# Side-chain replacements in a minibinder against an anti-sigma factor antagonist

The target was a bacterial anti-sigma factor antagonist. Its binding site was mostly helical, with nonpolar side chains and glycines flanked by polar and acidic residues. The binder was a 74-residue miniprotein that faced this site with its first and third helices. Every structure and outcome described here was predicted, and none comes from a measurement.

Target sequence: MDSNKFTEQELTGHISLITLGNMLDNYNAEQLVQAILRAQERDFKYIIIDCERLEFLSSAGVGAILGTIETSRESGGDIILCNLSGTIAHVLQVLDLHDFLTTAATRQEALAICGAKQGSPS

Starting binder sequence: SNELFELFIEYMDEFFDYAIDFLLSKDEEDKEKAKEAKEKIMEIDEDKLDEKKKIFAKPHKKMAKFLFKRLEKH

Each mutant was made from, and compared with, the working design, meaning the best design up to that point. Residues belong to the binder unless identified as the target's.

## 1. Met63Gln

Met63, in helix 3, lay against target Gly63 and Leu66. Predicted affinity with Met63Gln showed a steep decline from the working design.

The mutant could not be placed reliably on the target and was dropped. Glutamine is close to methionine in size, so the likely problem was burying a polar amide against a largely nonpolar surface.

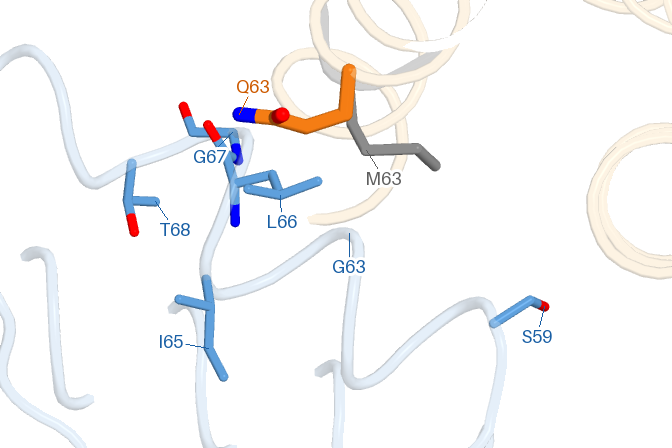
Met63Gln overlaid on the earlier design's pose, with the old side chain in gray, the new one in orange and target residues, including Gly63, Leu66 and Gly67, in blue. These views use one predicted model apiece and draw its polar contacts as dashes; the text goes by what most predictions agree on, which may be fewer bonds.

## 2. Phe56His

Phe56, in helix 3, rested on target Ala29, Glu30 and Ala60. The short version for Phe56His: binding was predicted to be worse.

Histidine touched target Glu30 and Val33 but neither alanine, and binder Lys53 lost its packing and salt bridge with target Glu30. The smaller, more polar ring probably covered the alanine methyl groups less well. Phe56 stayed.

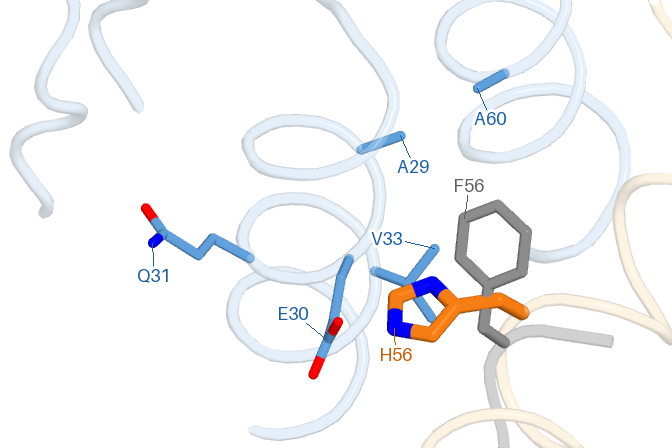
Phe56His beside target Ala29, Glu30, Val33 and Ala60.

## 3. Ile20Gln and Met63Asn

Ile20, in helix 1, contacted target Val94 and Leu95, while Met63 met target Gly63 and Leu66. Following Ile20Gln and Met63Asn, computed affinity decreased sharply relative to the working design.

No dependable bound arrangement emerged, and the pair was discarded. Both replacements put amides where nonpolar side chains had packed, which plausibly carried a desolvation cost, but their effects could not be separated.

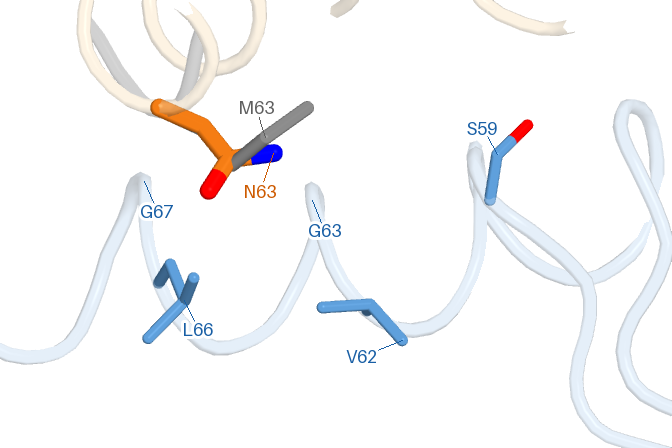
Met63Asn with target Ser59, Val62, Gly63, Leu66 and Gly67.

## 4. Met63His

Histidine replaced the methionine that covered target Gly63 and Leu66. When binding was modelled for Met63His, the result was a large loss relative to the working design.

The binder's placement was again too uncertain to assign contacts. A rigid, polar ring may have been hard to accommodate so near the target's backbone. The working design was unchanged.

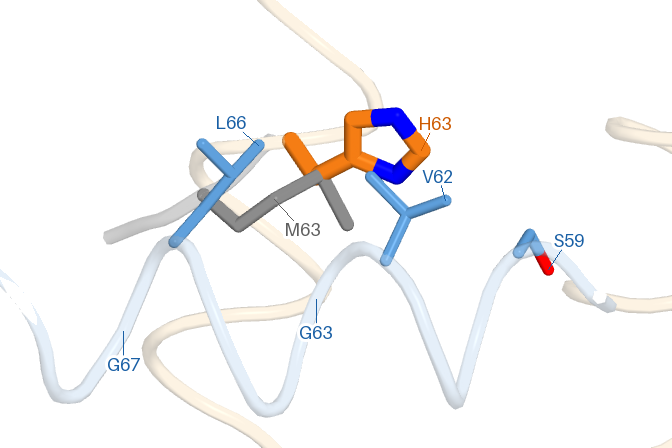
Met63His near target Ser59, Gly63, Leu66 and Gly67.

## 5. Met63Ala

The Met63 side chain, in contact with target Gly63 and Leu66, was shortened to a methyl group. Predicted affinity with Met63Ala showed a large improvement over the working design.

Alanine kept both partners. Glycine has no side chain, so a neighboring helix can approach it closely, and alanine probably allowed that fit without methionine's bulk or a buried polar group. Met63Ala was carried forward.

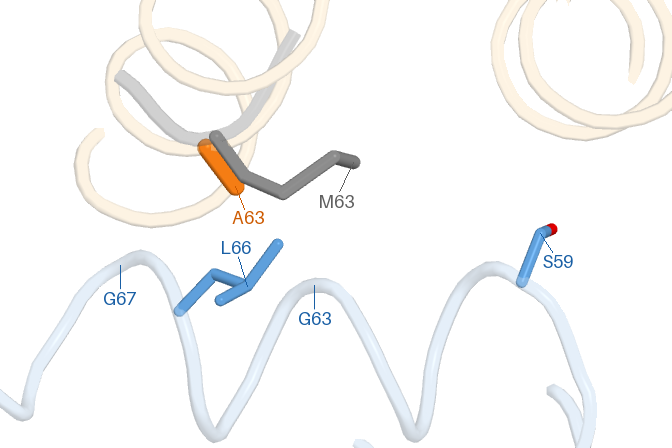
Met63Ala opposite target Ser59, Gly63, Leu66 and Gly67.

## 6. Lys52Tyr

Lys52, in helix 3, only grazed target Glu30 and Gln34. In short, Lys52Tyr was expected to weaken binding.

Tyrosine settled against target Glu30, while binder Lys53 lost its packing and salt bridge there. Removing a positive charge and disturbing an ion pair may have cost more than the ring contributed. Lys52 was retained.

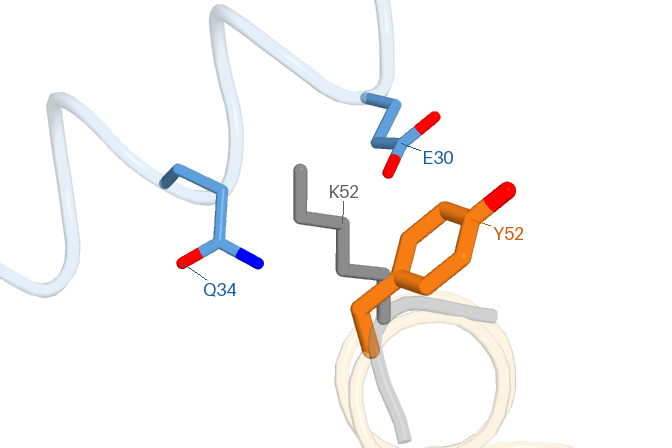
Lys52Tyr alongside target Glu30 and Gln34.

## 7. Phe66Trp

Phe66, in helix 3, leaned on target Leu66 and Phe100. After Phe66Trp, computed affinity stayed at about the level of the working design.

Tryptophan kept those contacts and reached target Leu97, and binder Pro59 picked up target Val33. The patch apparently had room for a larger ring, though the extra contact brought no clear benefit. The replacement was not adopted.

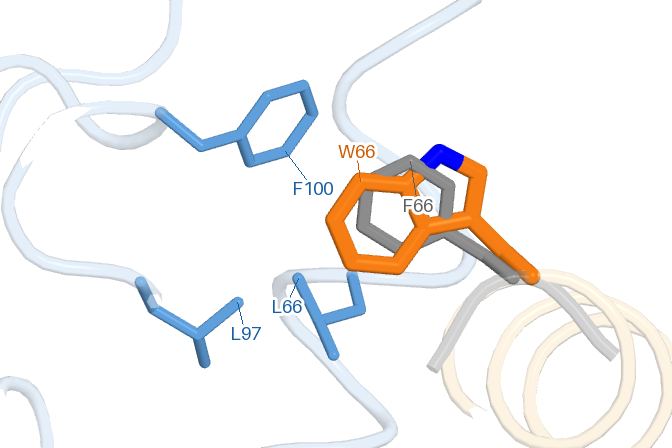
Phe66Trp with target Leu66, Leu97 and Phe100.

## 8. Leu67His

Leu67, in helix 3, made only marginal contact with target Leu95 and Leu97. Modelling the binding of Leu67His gave a loss relative to the working design.

Histidine contacted target Leu66 and Leu97 and hydrogen-bonded to the backbone of target Leu95. Elsewhere, Pro59 gained target Val33, and Lys53 no longer packed against target Glu30. The hydrogen bond perhaps failed to repay the cost of placing a polar ring among leucines. Leu67 stayed.

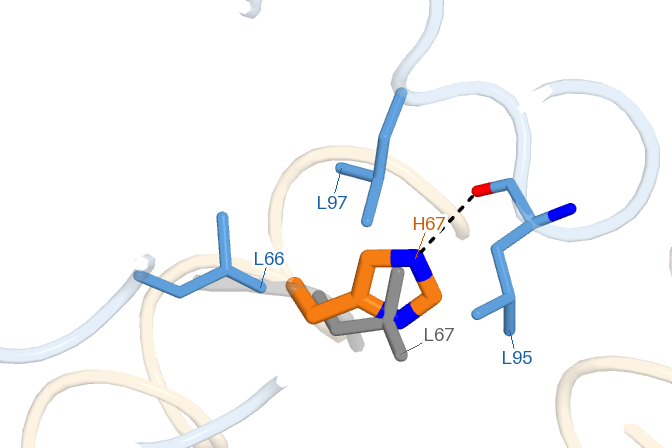
Leu67His near target Leu66, Leu95 and Leu97.

## 9. Ile9Trp

Ile9, in helix 1, sat against target Asn26. Predicted affinity with Ile9Trp showed a decline from the working design.

Tryptophan reached target Ala60 instead. Binder Phe56 exchanged target Ala29 and Ala60 for target Val33 and Gln34, and Lys53 lost its packing against target Glu30. The bulky indole seemed to have pushed Phe56 from its place, and the mutant was set aside.

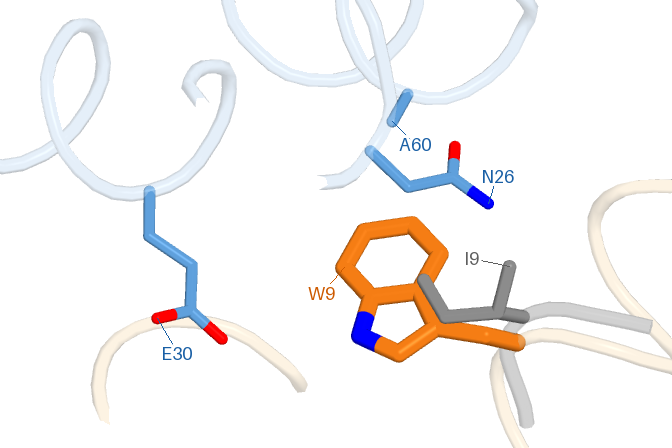
Ile9Trp with target Asn26, Glu30 and Ala60.

## 10. Phe66Ile

Isoleucine replaced the Phe66 ring that touched target Leu66 and Phe100. The short version for Phe66Ile: binding was predicted to be better.

Ile66 had the same partners, and Ile9 lost its contact with target Asn26, so the contacts did not explain the gain. Because tryptophan had been neutral here, a better-fitting branched shape was a likelier reason than size alone. Phe66Ile joined the working design.

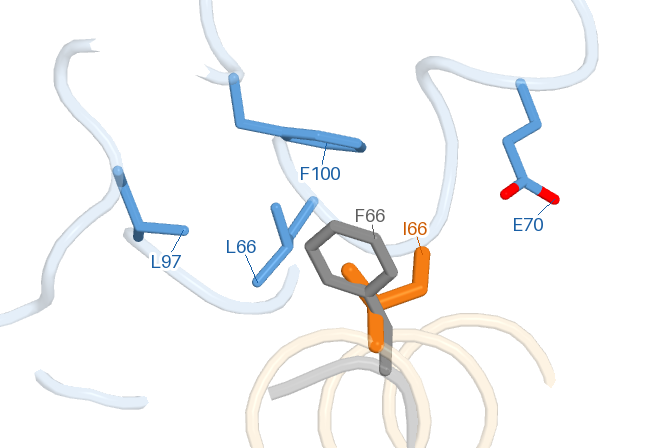
Phe66Ile among target Leu66, Glu70, Leu97 and Phe100.

## 11. Ile55Tyr and His74Ile

Ile55, in helix 3, brushed target Val33 and Leu37, and the C-terminal His74 hydrogen-bonded to target Asp96. Following Ile55Tyr and His74Ile, computed affinity decreased relative to the working design.

Tyr55 only skimmed target Val33, Gln34 and Leu37, and Ile74 scarcely reached target Asp96, although Ile9 regained target Asn26. Losing a hydrogen bond with little in return could explain the decline, but neither replacement was tested alone. Neither was kept.

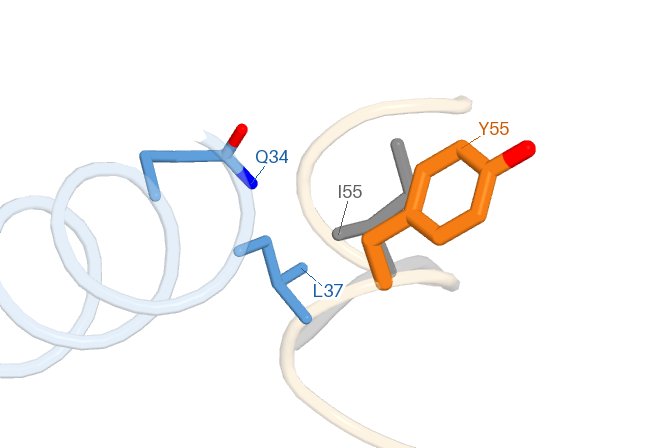
Ile55Tyr beside target Gln34 and Leu37.

## 12. Phe16Met and His60Phe

Phe16, in helix 1, nestled against target Ser59, Val62 and Leu95. His60, in helix 3, lay over target Ala60, Gly63 and Ala64 and hydrogen-bonded to the backbone of both alanines. When binding was modelled for Phe16Met with His60Phe, the result was a loss relative to the working design.

Met16 kept the old partners, whereas Phe60 touched only target Ala60 and Gly63, without hydrogen bonds. Ile55 gained target Val33 and Gln34, and Ile66 lost target Leu66. The missing backbone bonds were a plausible cause, though removing the ring at position 16 may also have mattered. The pair was dropped.

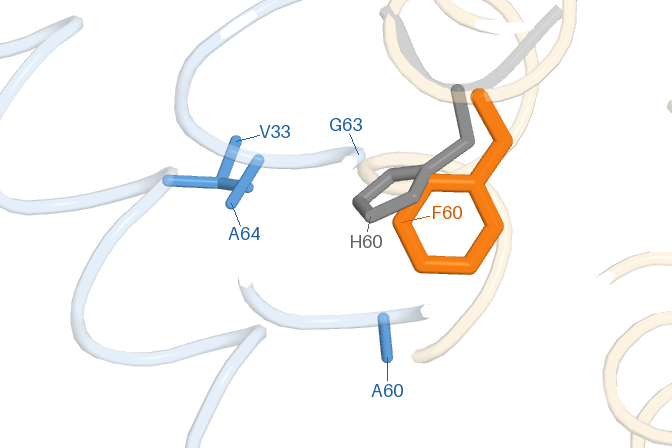
His60Phe with target Val33, Ala60, Gly63 and Ala64.

## 13. Ala63Tyr

Ala63 fitted against target Gly63 and Leu66. Predicted affinity with Ala63Tyr showed a large decline from the working design.

Tyrosine added target Ser59 and Val62 to those contacts, and Phe16 gained target Ser58, but Ile66 came away from target Leu66 and Phe100. The ring probably wedged the surfaces apart, consistent with a preference for a small, nonpolar residue here. Ala63 remained.

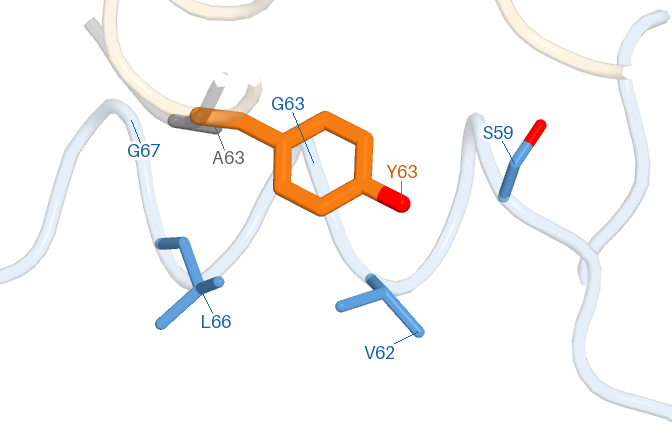
Ala63Tyr facing target Ser59, Val62, Gly63 and Leu66.

## 14. Met12Ile and Ile55Gln

In the working design, Met12 of helix 1 had only faint contact with target Ser59, as did Ile55 with target Val33 and Leu37. In short, Met12Ile with Ile55Gln was expected to strengthen binding.

Ile12 packed against target Ser59 and Gln55 hydrogen-bonded to target Gln34, while Asp13 lost its hydrogen bond to target Ser59. Each replacement turned a glancing contact into a definite one, so either or both may have helped. Both were carried forward.

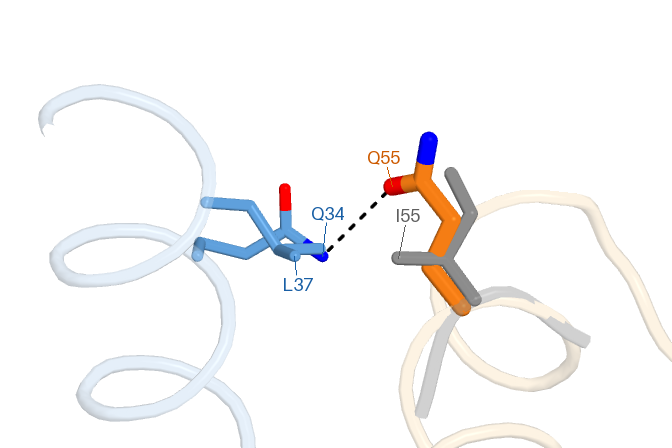
Ile55Gln beside target Gln34 and Leu37.

## 15. Pro59Ala

Pro59, in helix 3, rested on target Gly67 and Thr68. After Pro59Ala, computed affinity was roughly maintained relative to the working design.

Alanine touched target Val33 and Gly67, and Lys52 gained target Gln34. Alanine usually suits a helix better than proline, but either compact side chain seemed adequate here. The working design kept Pro59.

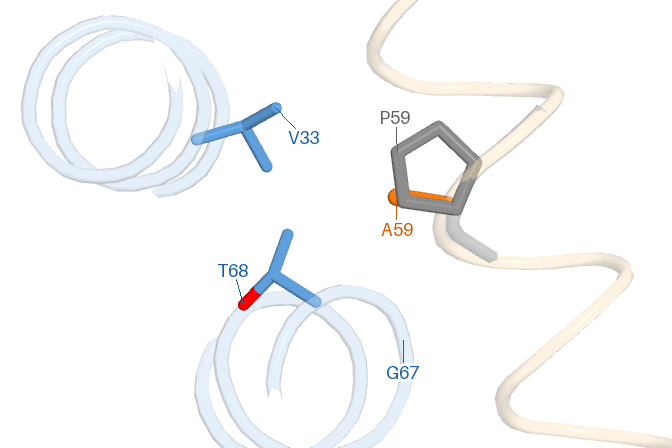
Pro59Ala with target Val33, Gly67 and Thr68.

## 16. Phe16Tyr

This replacement added a hydroxyl to the Phe16 ring, which contacted target Ser59, Val62 and Leu95. Modelling the binding of Phe16Tyr gave a loss relative to the working design.

The contacts were unchanged and offered no explanation. The hydroxyl may have been partly buried without a hydrogen-bond partner. Phe16 stayed.

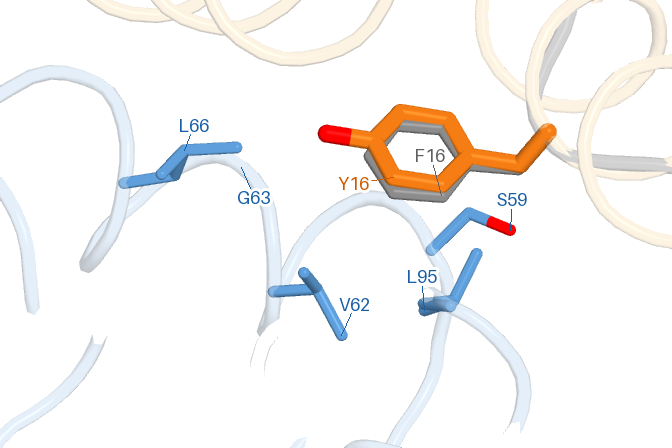
Phe16Tyr among target Ser59, Val62, Leu66 and Leu95.

## 17. Phe16Ile and Leu23Val

Phe16 met target Ser59, Val62 and Leu95, and Leu23, farther along helix 1, met target Leu95 and Asp96. Predicted affinity with Phe16Ile and Leu23Val showed a steep decline from the working design.

Ile16 no longer reached target Val62, and Val23 touched only target Val94. Asp13 recovered its hydrogen bond to target Ser59, but Ile66 lost contact with target Glu70 and His74 lost its bond to target Asp96. The shorter side chains probably left helix 1 underpacked, although their individual shares were unknown. Neither was adopted.

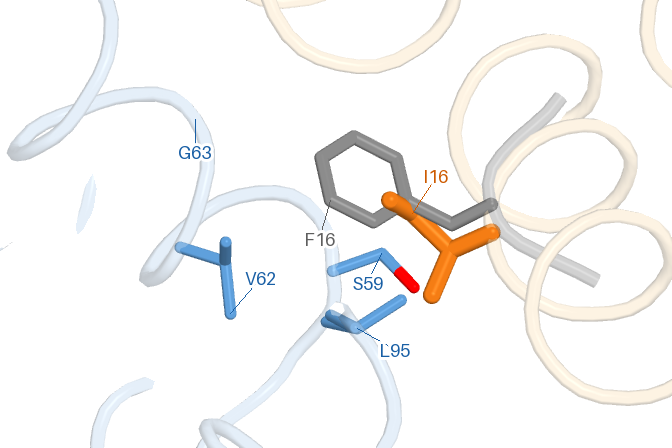
Phe16Ile near target Ser59, Val62, Gly63 and Leu95.

## The resulting design

The best design overall was mutant 14, carrying Met12Ile, Ile55Gln, Met63Ala and Phe66Ile. It was predicted to bind far better than the starting binder, and its interface was modelled with confidence.

Final binder sequence: SNELFELFIEYIDEFFDYAIDFLLSKDEEDKEKAKEAKEKIMEIDEDKLDEKKKQFAKPHKKAAKILFKRLEKH

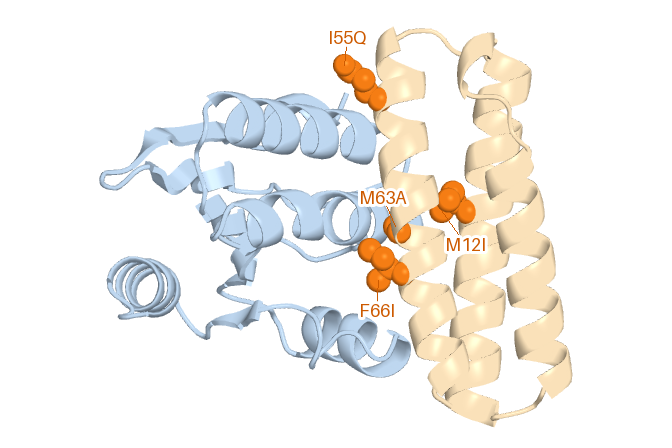
The whole final complex, with the target in pale blue, the binder in pale orange and the side chains that differ from the start as orange spheres.

## What this target wants from a binder

Above all, the predictions favored a small, nonpolar side chain at binder position 63, opposite target Gly63 and Leu66. Alanine far outperformed methionine, while polar or aromatic residues fared very poorly.

Around that close approach, they favored hydrophobic residues of suitable shape: phenylalanine at 16 against target Val62 and Leu95, phenylalanine at 56 over target Ala29 and Ala60, and isoleucine at 66 against target Leu66 and Phe100. Ile20, Leu23 and Leu24 covered target Val94 and Leu95, though none was varied alone. Position 59 accepted proline or alanine.

The favored design also held hydrogen bonds from His60 to the target backbone, from Gln55 to target Gln34, and from Arg70 and His74 to target Asp96, with Arg70 also forming a salt bridge. Their separate contributions were not isolated, and Gln55 was favored only as a pair with Ile12.

The predictions argued against polar groups at positions 16, 56, 63 and 67, against shortening 16 and 23 together, and against large rings at 9, 52 and 63, where new contacts came at the expense of neighboring ones.